Biochemist: What are we starting from, and how does it sit?

Structural biologist: The target is a nucleotidyltransferase domain-containing protein from a Patescibacteria bacterium. The binder is a 75-residue, three-helix minibinder with no reliable placement on it. All structures and binding effects here are computed, not measured.

Biochemist: The target sequence is: MAENILSKRQINNLVKRLAKKAREDKMPISRAFVFGSYARNKANKNSDLDLCFISPKFKDTIQVEAYLRTEICFFKNPEYNIPIDIVACRPREFQATAPLVYEIMEHGKEIKIK

The starting binder, our first template, is: SRSYRLSRRARRSLRFKAKPYSPEEAEEAREKIKEFIERAKEELRKSGGKSEQARRHVDFLEDMLRTLEELMKEQ

The predicted pose of the binder on its target:
Amino acid sequence: MAENILSKRQINNLVKRLAKKAREDKMPISRAFVFGSYARNKANKNSDLDLCFISPKFKDTIQVEAYLRTEICFFKNPEYNIPIDIVACRPREFQATAPLVYEIMEHGKEIKIK
Amino acid sequence: SRSYRLSRRARRSLRFKAKPYSPEEAEEAREKIKEFIERAKEELRKSGGKSEQARRHVDFLEDMLRTLEELMKEQ
Repeated sequence: MAENILSKRQINNLVKRLAKKAREDKMPISRAFVFGSYARNKANKNSDLDLCFISPKFKDTIQVEAYLRTEICFFKNPEYNIPIDIVACRPREFQATAPLVYEIMEHGKEIKIK
Repeated sequence: SRSYRLSRRARRSLRFKAKPYSPEEAEEAREKIKEFIERAKEELRKSGGKSEQARRHVDFLEDMLRTLEELMKEQ
């Protein structure tokens, strides 16, 4: 029905909004990546948006992923009504020996959050 | 889709291998995820079941809870 391939600008805005909210909640994000089909310029209307967030301040990455996903749900922006997958990790976990991290390093695109 | 099979498996491996939970940490995480599930179900109920975003979020959180509970059994 609606065309739901997010632009790079919309993805950047989503990530920056999440970073602002996470900072306010004392979980500042230090790095963010898009990966998967969006990063490879192969997204279609059925593609998940895959995001990875990294911070030394994440205590429990399972809870961080749940938190971030819930915040998107409350943003109420219709353009974010697509499947969005979130991976949270700490810098120690962001090592190319993990297969997912290797994919993010090889094919992902970092989004500047400042 | 087939392009995401390895990525999905790798995501679960990264997500759950990074930190062994103590019993107290695991229970805290379980309780918090259940709280998020309740909030997402309330949003879905408010929409009369029509919010696809809320439905997908409930499914995500329930999968997360199931995976956490499987990890807790392995430890």

Could A29N and Q53W give the binder a tighter hold?

Structural biologist: No, the predicted hold stays similar. Binder N29, in helix 2, hydrogen-bonds to target D60 and Q63. W53, in helix 3, lies against target R69, I72, C73, N81 and I84. These contacts bring no clear gain, so the template stays.

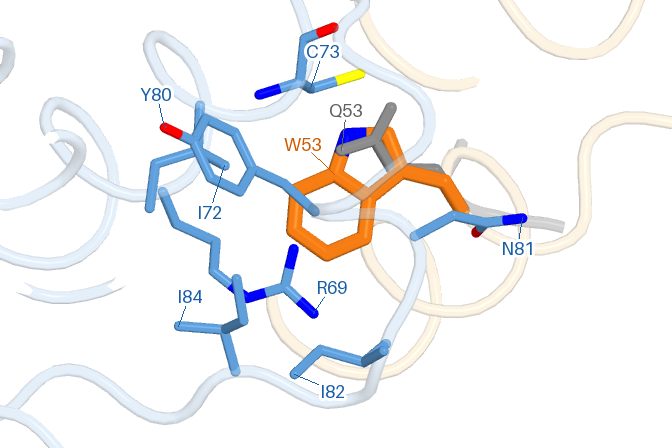
Q53W near target R69, I72, C73, N81 and I84, with the old side chain gray, the new one orange and target residues blue. Only one of the repeated predictions is pictured each time, with dashes for its possible hydrogen bonds; only those that persist from model to model count as bonds in the text.

Biochemist: What's the binding outcome of L14K and E28D?

Structural biologist: No meaningful shift is predicted. Adding a charge in helix 1 and shortening an acid in helix 2 leave the binder's placement uncertain.

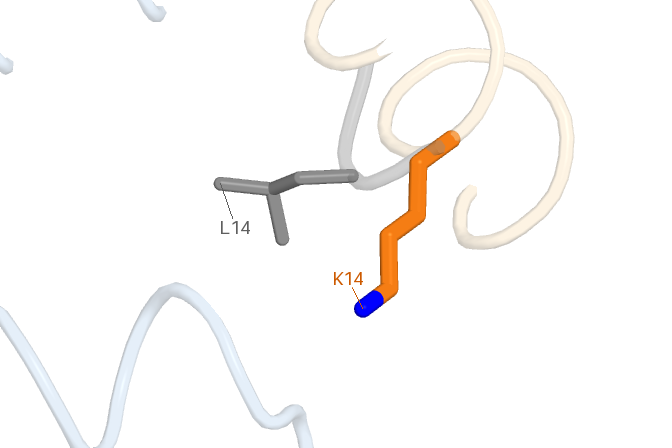
L14K, with the old binder laid onto the new pose and no target residue close enough to draw.

Biochemist: Which direction does binding move with R8N and F16L?

Structural biologist: It stays flat in the prediction. Helix 1 gives up a charge and an aromatic ring, and still no dependable pose emerges.

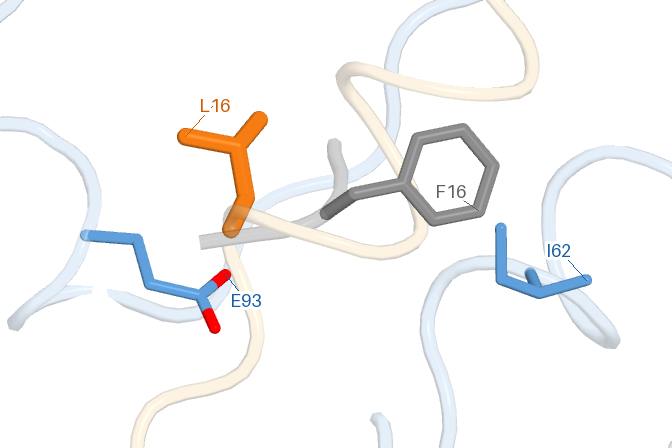
F16L near target I62 and E93.

Biochemist: Do R39H, H57Y and L68Y strengthen the hold?

Structural biologist: No, predicted binding weakens. They put new rings in helices 2 and 3, but with neither design docking convincingly, contacts cannot tell us why.

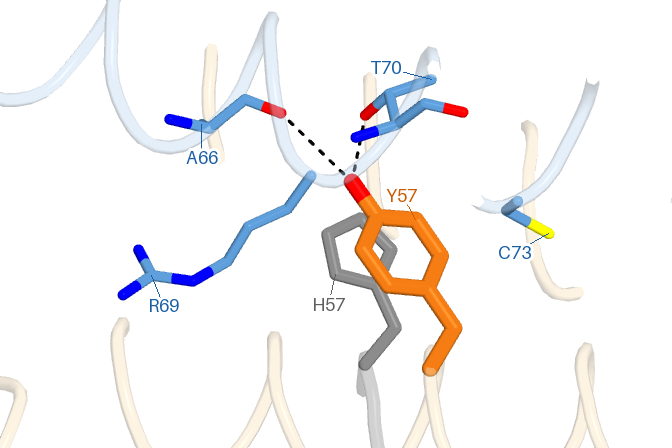
H57Y near target A66, R69, T70 and C73.

Biochemist: What is the predicted effect of F16R and Q75M?

Structural biologist: None. With arginine in helix 1 and methionine at the tail, the binder remains unsettled.

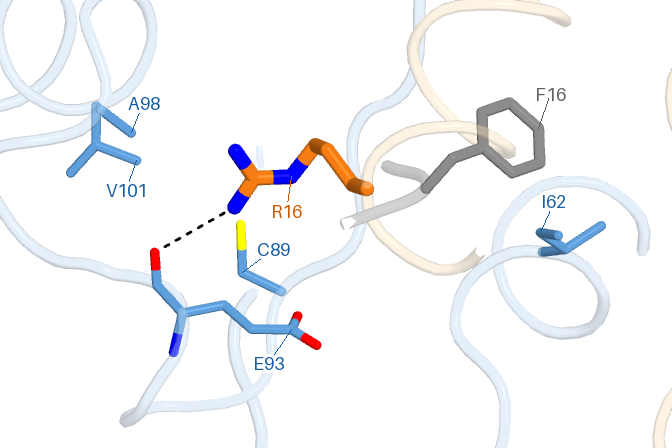
F16R near target I62, C89 and E93.

Biochemist: Could Y4F and Q53A tighten the hold?

Structural biologist: No, the modelled hold is much the same. Binder F4, in the opening loop, finds no lasting partner, and A53 makes a backbone hydrogen bond with target N81. We still have the starting template.

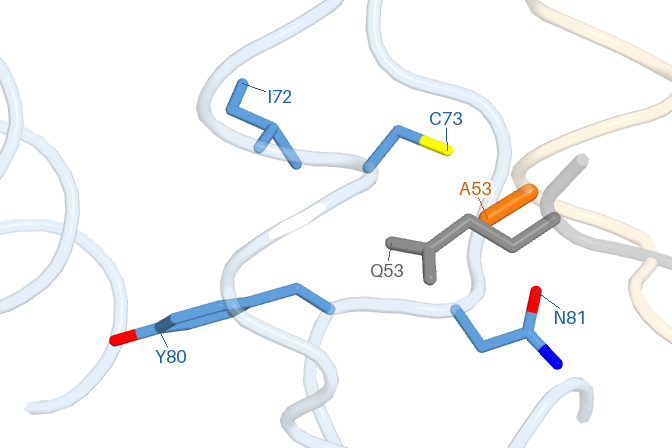
Q53A near target I72, C73, Y80 and N81.

Biochemist: What comes of H57L and F60Y?

Structural biologist: A large predicted improvement, and the binder now has a defined pose. In helix 3, L57 rests against target R69, T70 and F74. Y60 lies against target R69 and D85, hydrogen-bonding to D85 and the backbone of I86. Leucine probably suits that partly greasy patch better than polar histidine, while tyrosine adds a hydroxyl that phenylalanine lacks. The edits share the credit, and this design becomes the template.

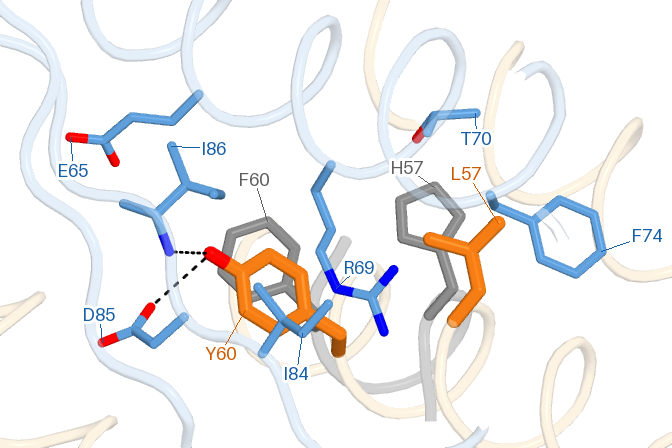
H57L and F60Y near target R69, T70, F74, D85 and I86.

Biochemist: Which way does binding go with I33F, R56Y and L61K?

Structural biologist: Sharply downward in the model, and the defined pose is lost. Binder I33, in helix 2, grazes target I62 and A66 in the template. In helix 3, R56 hydrogen-bonds to target N81 and lies along I82 and P83, while L61 covers target A66. Putting a charge against that small nonpolar residue may be costly, but either new ring could also be responsible.

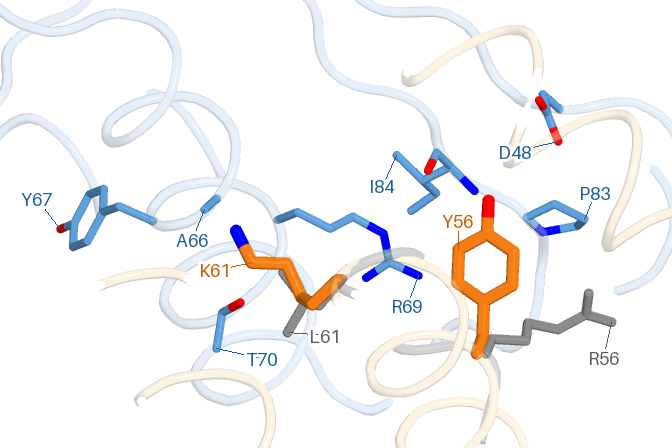
R56Y and L61K, laid onto the earlier pose, near target A66, R69, T70 and P83.

Biochemist: Do S3N, R8K and L68V strengthen binding?

Structural biologist: No, it is predicted to weaken. In helix 1, R8 forms a salt bridge with target D48 and rests on D85, whereas K8 only brushes D85. Binder N3 now skims target G36 and R40, and V68 sits closer against target I62. The pose shifts, breaking the salt bridge from binder R12 to target D85. Arginine's broad charged group may suit this acidic patch better, though that edit isn't isolated.

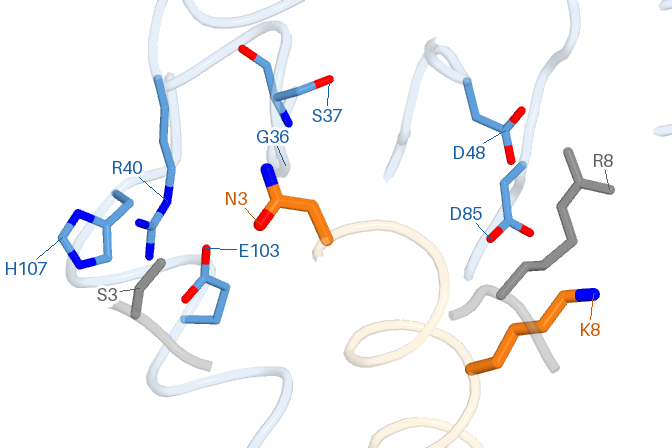
R8K and S3N near target G36, R40, D48 and D85.

Biochemist: What is the predicted effect of F16E and F36Y?

Structural biologist: None. Binder F16 leans on target I62, and glutamate gives that up. In helix 2, Y36 keeps the ring's contacts with target A66, Y67 and T70 and adds E71. As the pose shifts, binder R8 and R11 lose salt bridges to target D48 and D50, while binder R9 gains one to target E103. Gains and losses may cancel, and the template stays.

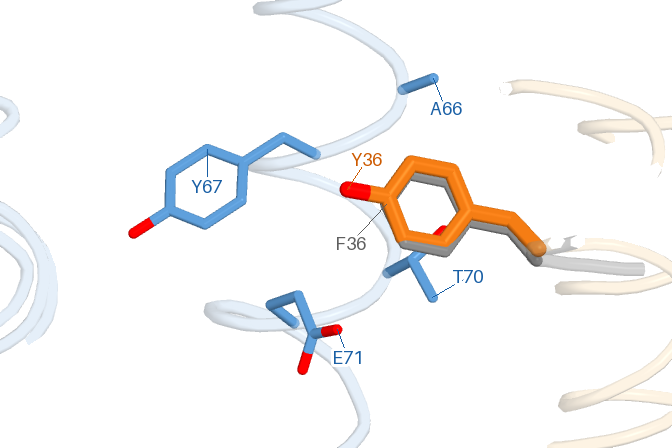
F36Y near target A66, Y67, T70 and E71.

Biochemist: Could Y21K and R56N give a tighter hold?

Structural biologist: No, a looser one is expected. Y21, in the loop after helix 1, packs and hydrogen-bonds along target D60 to I62, but lysine finds no regular partner. Binder N56, probably too short, loses arginine's hydrogen bond to target N81 and only grazes R69 and P83. The pose also moves, costing binder R8 and R12 their salt bridges.

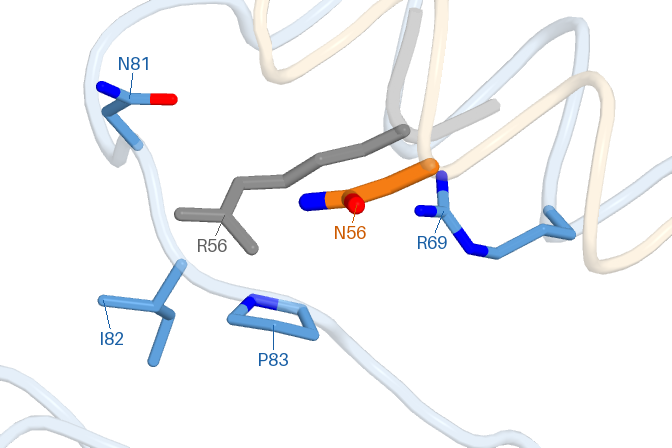
R56N near target R69, N81, I82 and P83.

Biochemist: What's the outcome of E43T and L61A?

Structural biologist: A large predicted reduction. In helix 2, E43 lies against target F74 and F75, while T43 meets C73 and F74 instead. Binder A61 no longer reaches target A66, and the shifted pose separates binder K19 from target T61 and E93. Both designs that replace L61 fare much worse, suggesting that its nonpolar bulk matters, although both carry other edits.

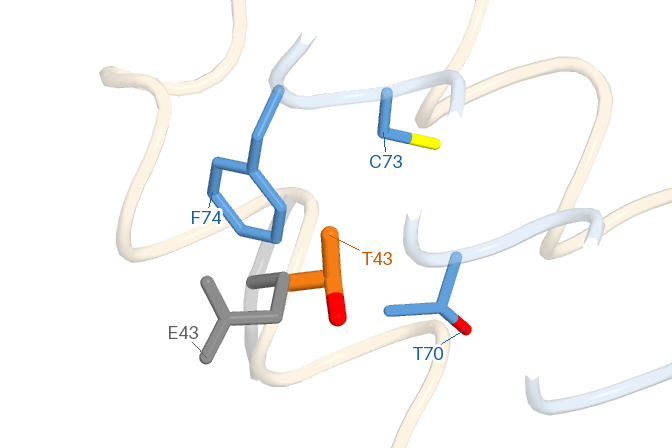
E43T near target T70, C73 and F74, with the old binder laid onto the new pose.

Biochemist: Which direction does binding take with R39S, L57Q and Y60A?

Structural biologist: Steeply downward, by prediction. In helix 2, serine gives up R39's salt bridge to target E71 and its packing against F75. Binder Q57 hydrogen-bonds to target R69 and the I84 backbone but leaves T70 and F74. Binder A60 still touches target R69, without tyrosine's hydrogen bonds, and the pose shifts. The new polar contacts apparently cannot repay these losses.

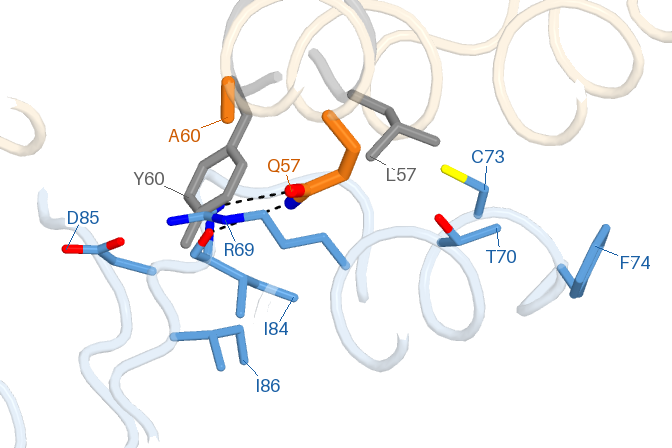
L57Q and Y60A near target R69, T70, F74, I84, D85 and I86.

Biochemist: Do R5G, S13Y and F36Y strengthen the hold?

Structural biologist: Yes, predicted binding strengthens, and this design becomes the template. Binder positions 5, in the opening loop, and 13, in helix 1, have no persistent target contact before or after. Y36 again extends the ring's reach to target E71. That may help, but F36Y brings no net gain alongside F16E, so the contacts don't settle the cause.

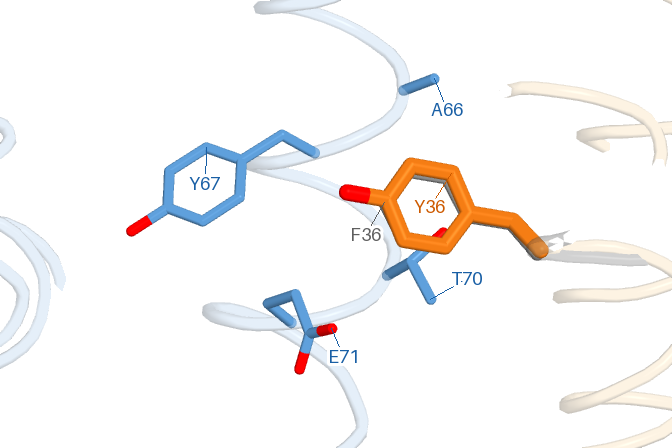
F36Y beside target A66, Y67, T70 and E71.

Biochemist: What is the predicted effect of Y21K, Q53R and R56N?

Structural biologist: Decline. Binder K21 leaves target I62 and sits near target R90, a like charge. N56 again loses the hydrogen bond to target N81. Binder R53 keeps glutamine's packing on target F74 and N81 and adds hydrogen bonds to the backbone of F74, N77 and Y80, yet the template remains ahead.

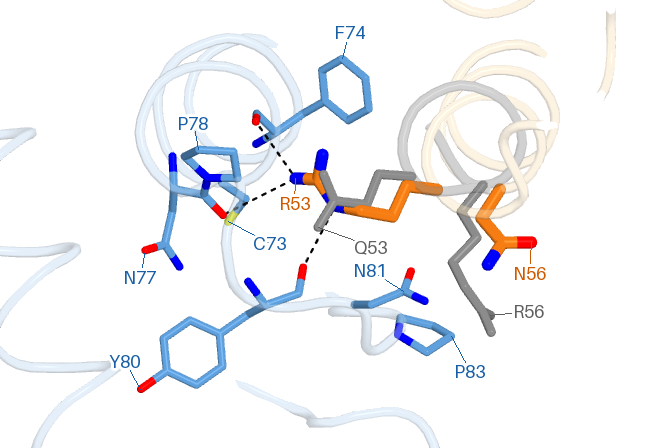
Q53R and R56N near target F74, N77, Y80, N81 and P83.

Biochemist: Could F16R and Q53R tighten the hold?

Structural biologist: No, the computed hold is looser. Binder R53 again bonds to the target backbone around F74, but R16 loses phenylalanine's contact with target I62. The pose shifts, and binder K19 no longer hydrogen-bonds to target T61. Extra hydrogen bonds evidently don't guarantee a gain, though neither edit can be blamed alone.

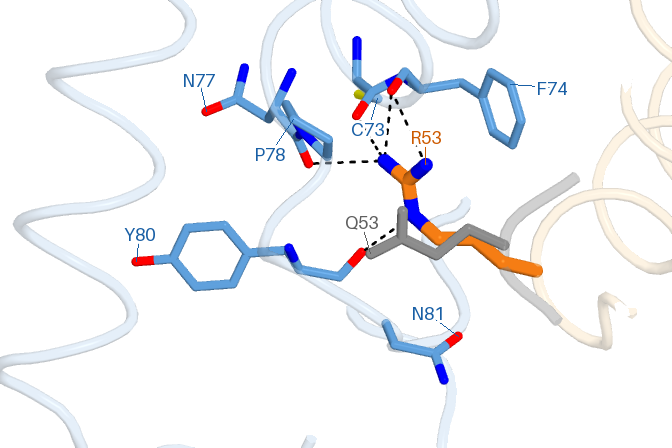
Q53R near target C73, F74, N77, P78, Y80 and N81.

Biochemist: Which design is best overall?

Structural biologist: The template carrying R5G, S13Y, F36Y, H57L and F60Y. It has a confidently modelled interface and is predicted to bind far better than the start.

Its sequence is: SRSYGLSRRARRYLRFKAKPYSPEEAEEAREKIKEYIERAKEELRKSGGKSEQARRLVDYLEDMLRTLEELMKEQ

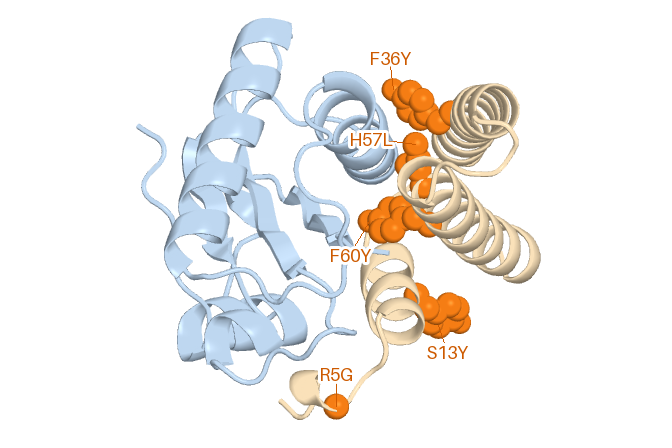
The final complex, with the target pale blue, the binder pale orange and side chains that differ from the start as orange spheres.

Biochemist: So what does this target want from a binder?

Structural biologist: The predictions favor nonpolar side chains along the target helix bearing A66, T70 and F74: binder L57, L61 and M64, with an aromatic ring at 36. They favor tyrosine at 60, bonding to target D85 and the I86 backbone, and rings at 16 and 21 against target I62.

Around that core, they favor long, positive side chains. Binder R8, R11, R12 and R15 meet the target's acidic D48, D50, D85 and E65. Binder K19 pairs with target E93, R39 with target E71, and R56 with target N81.

Since the edits come in groups, the cautions are inferences. Avoid shrinking or charging position 61, making 57 polar, stripping the ring from 60, putting lysine at 21, or replacing the arginines at 8, 39 and 56.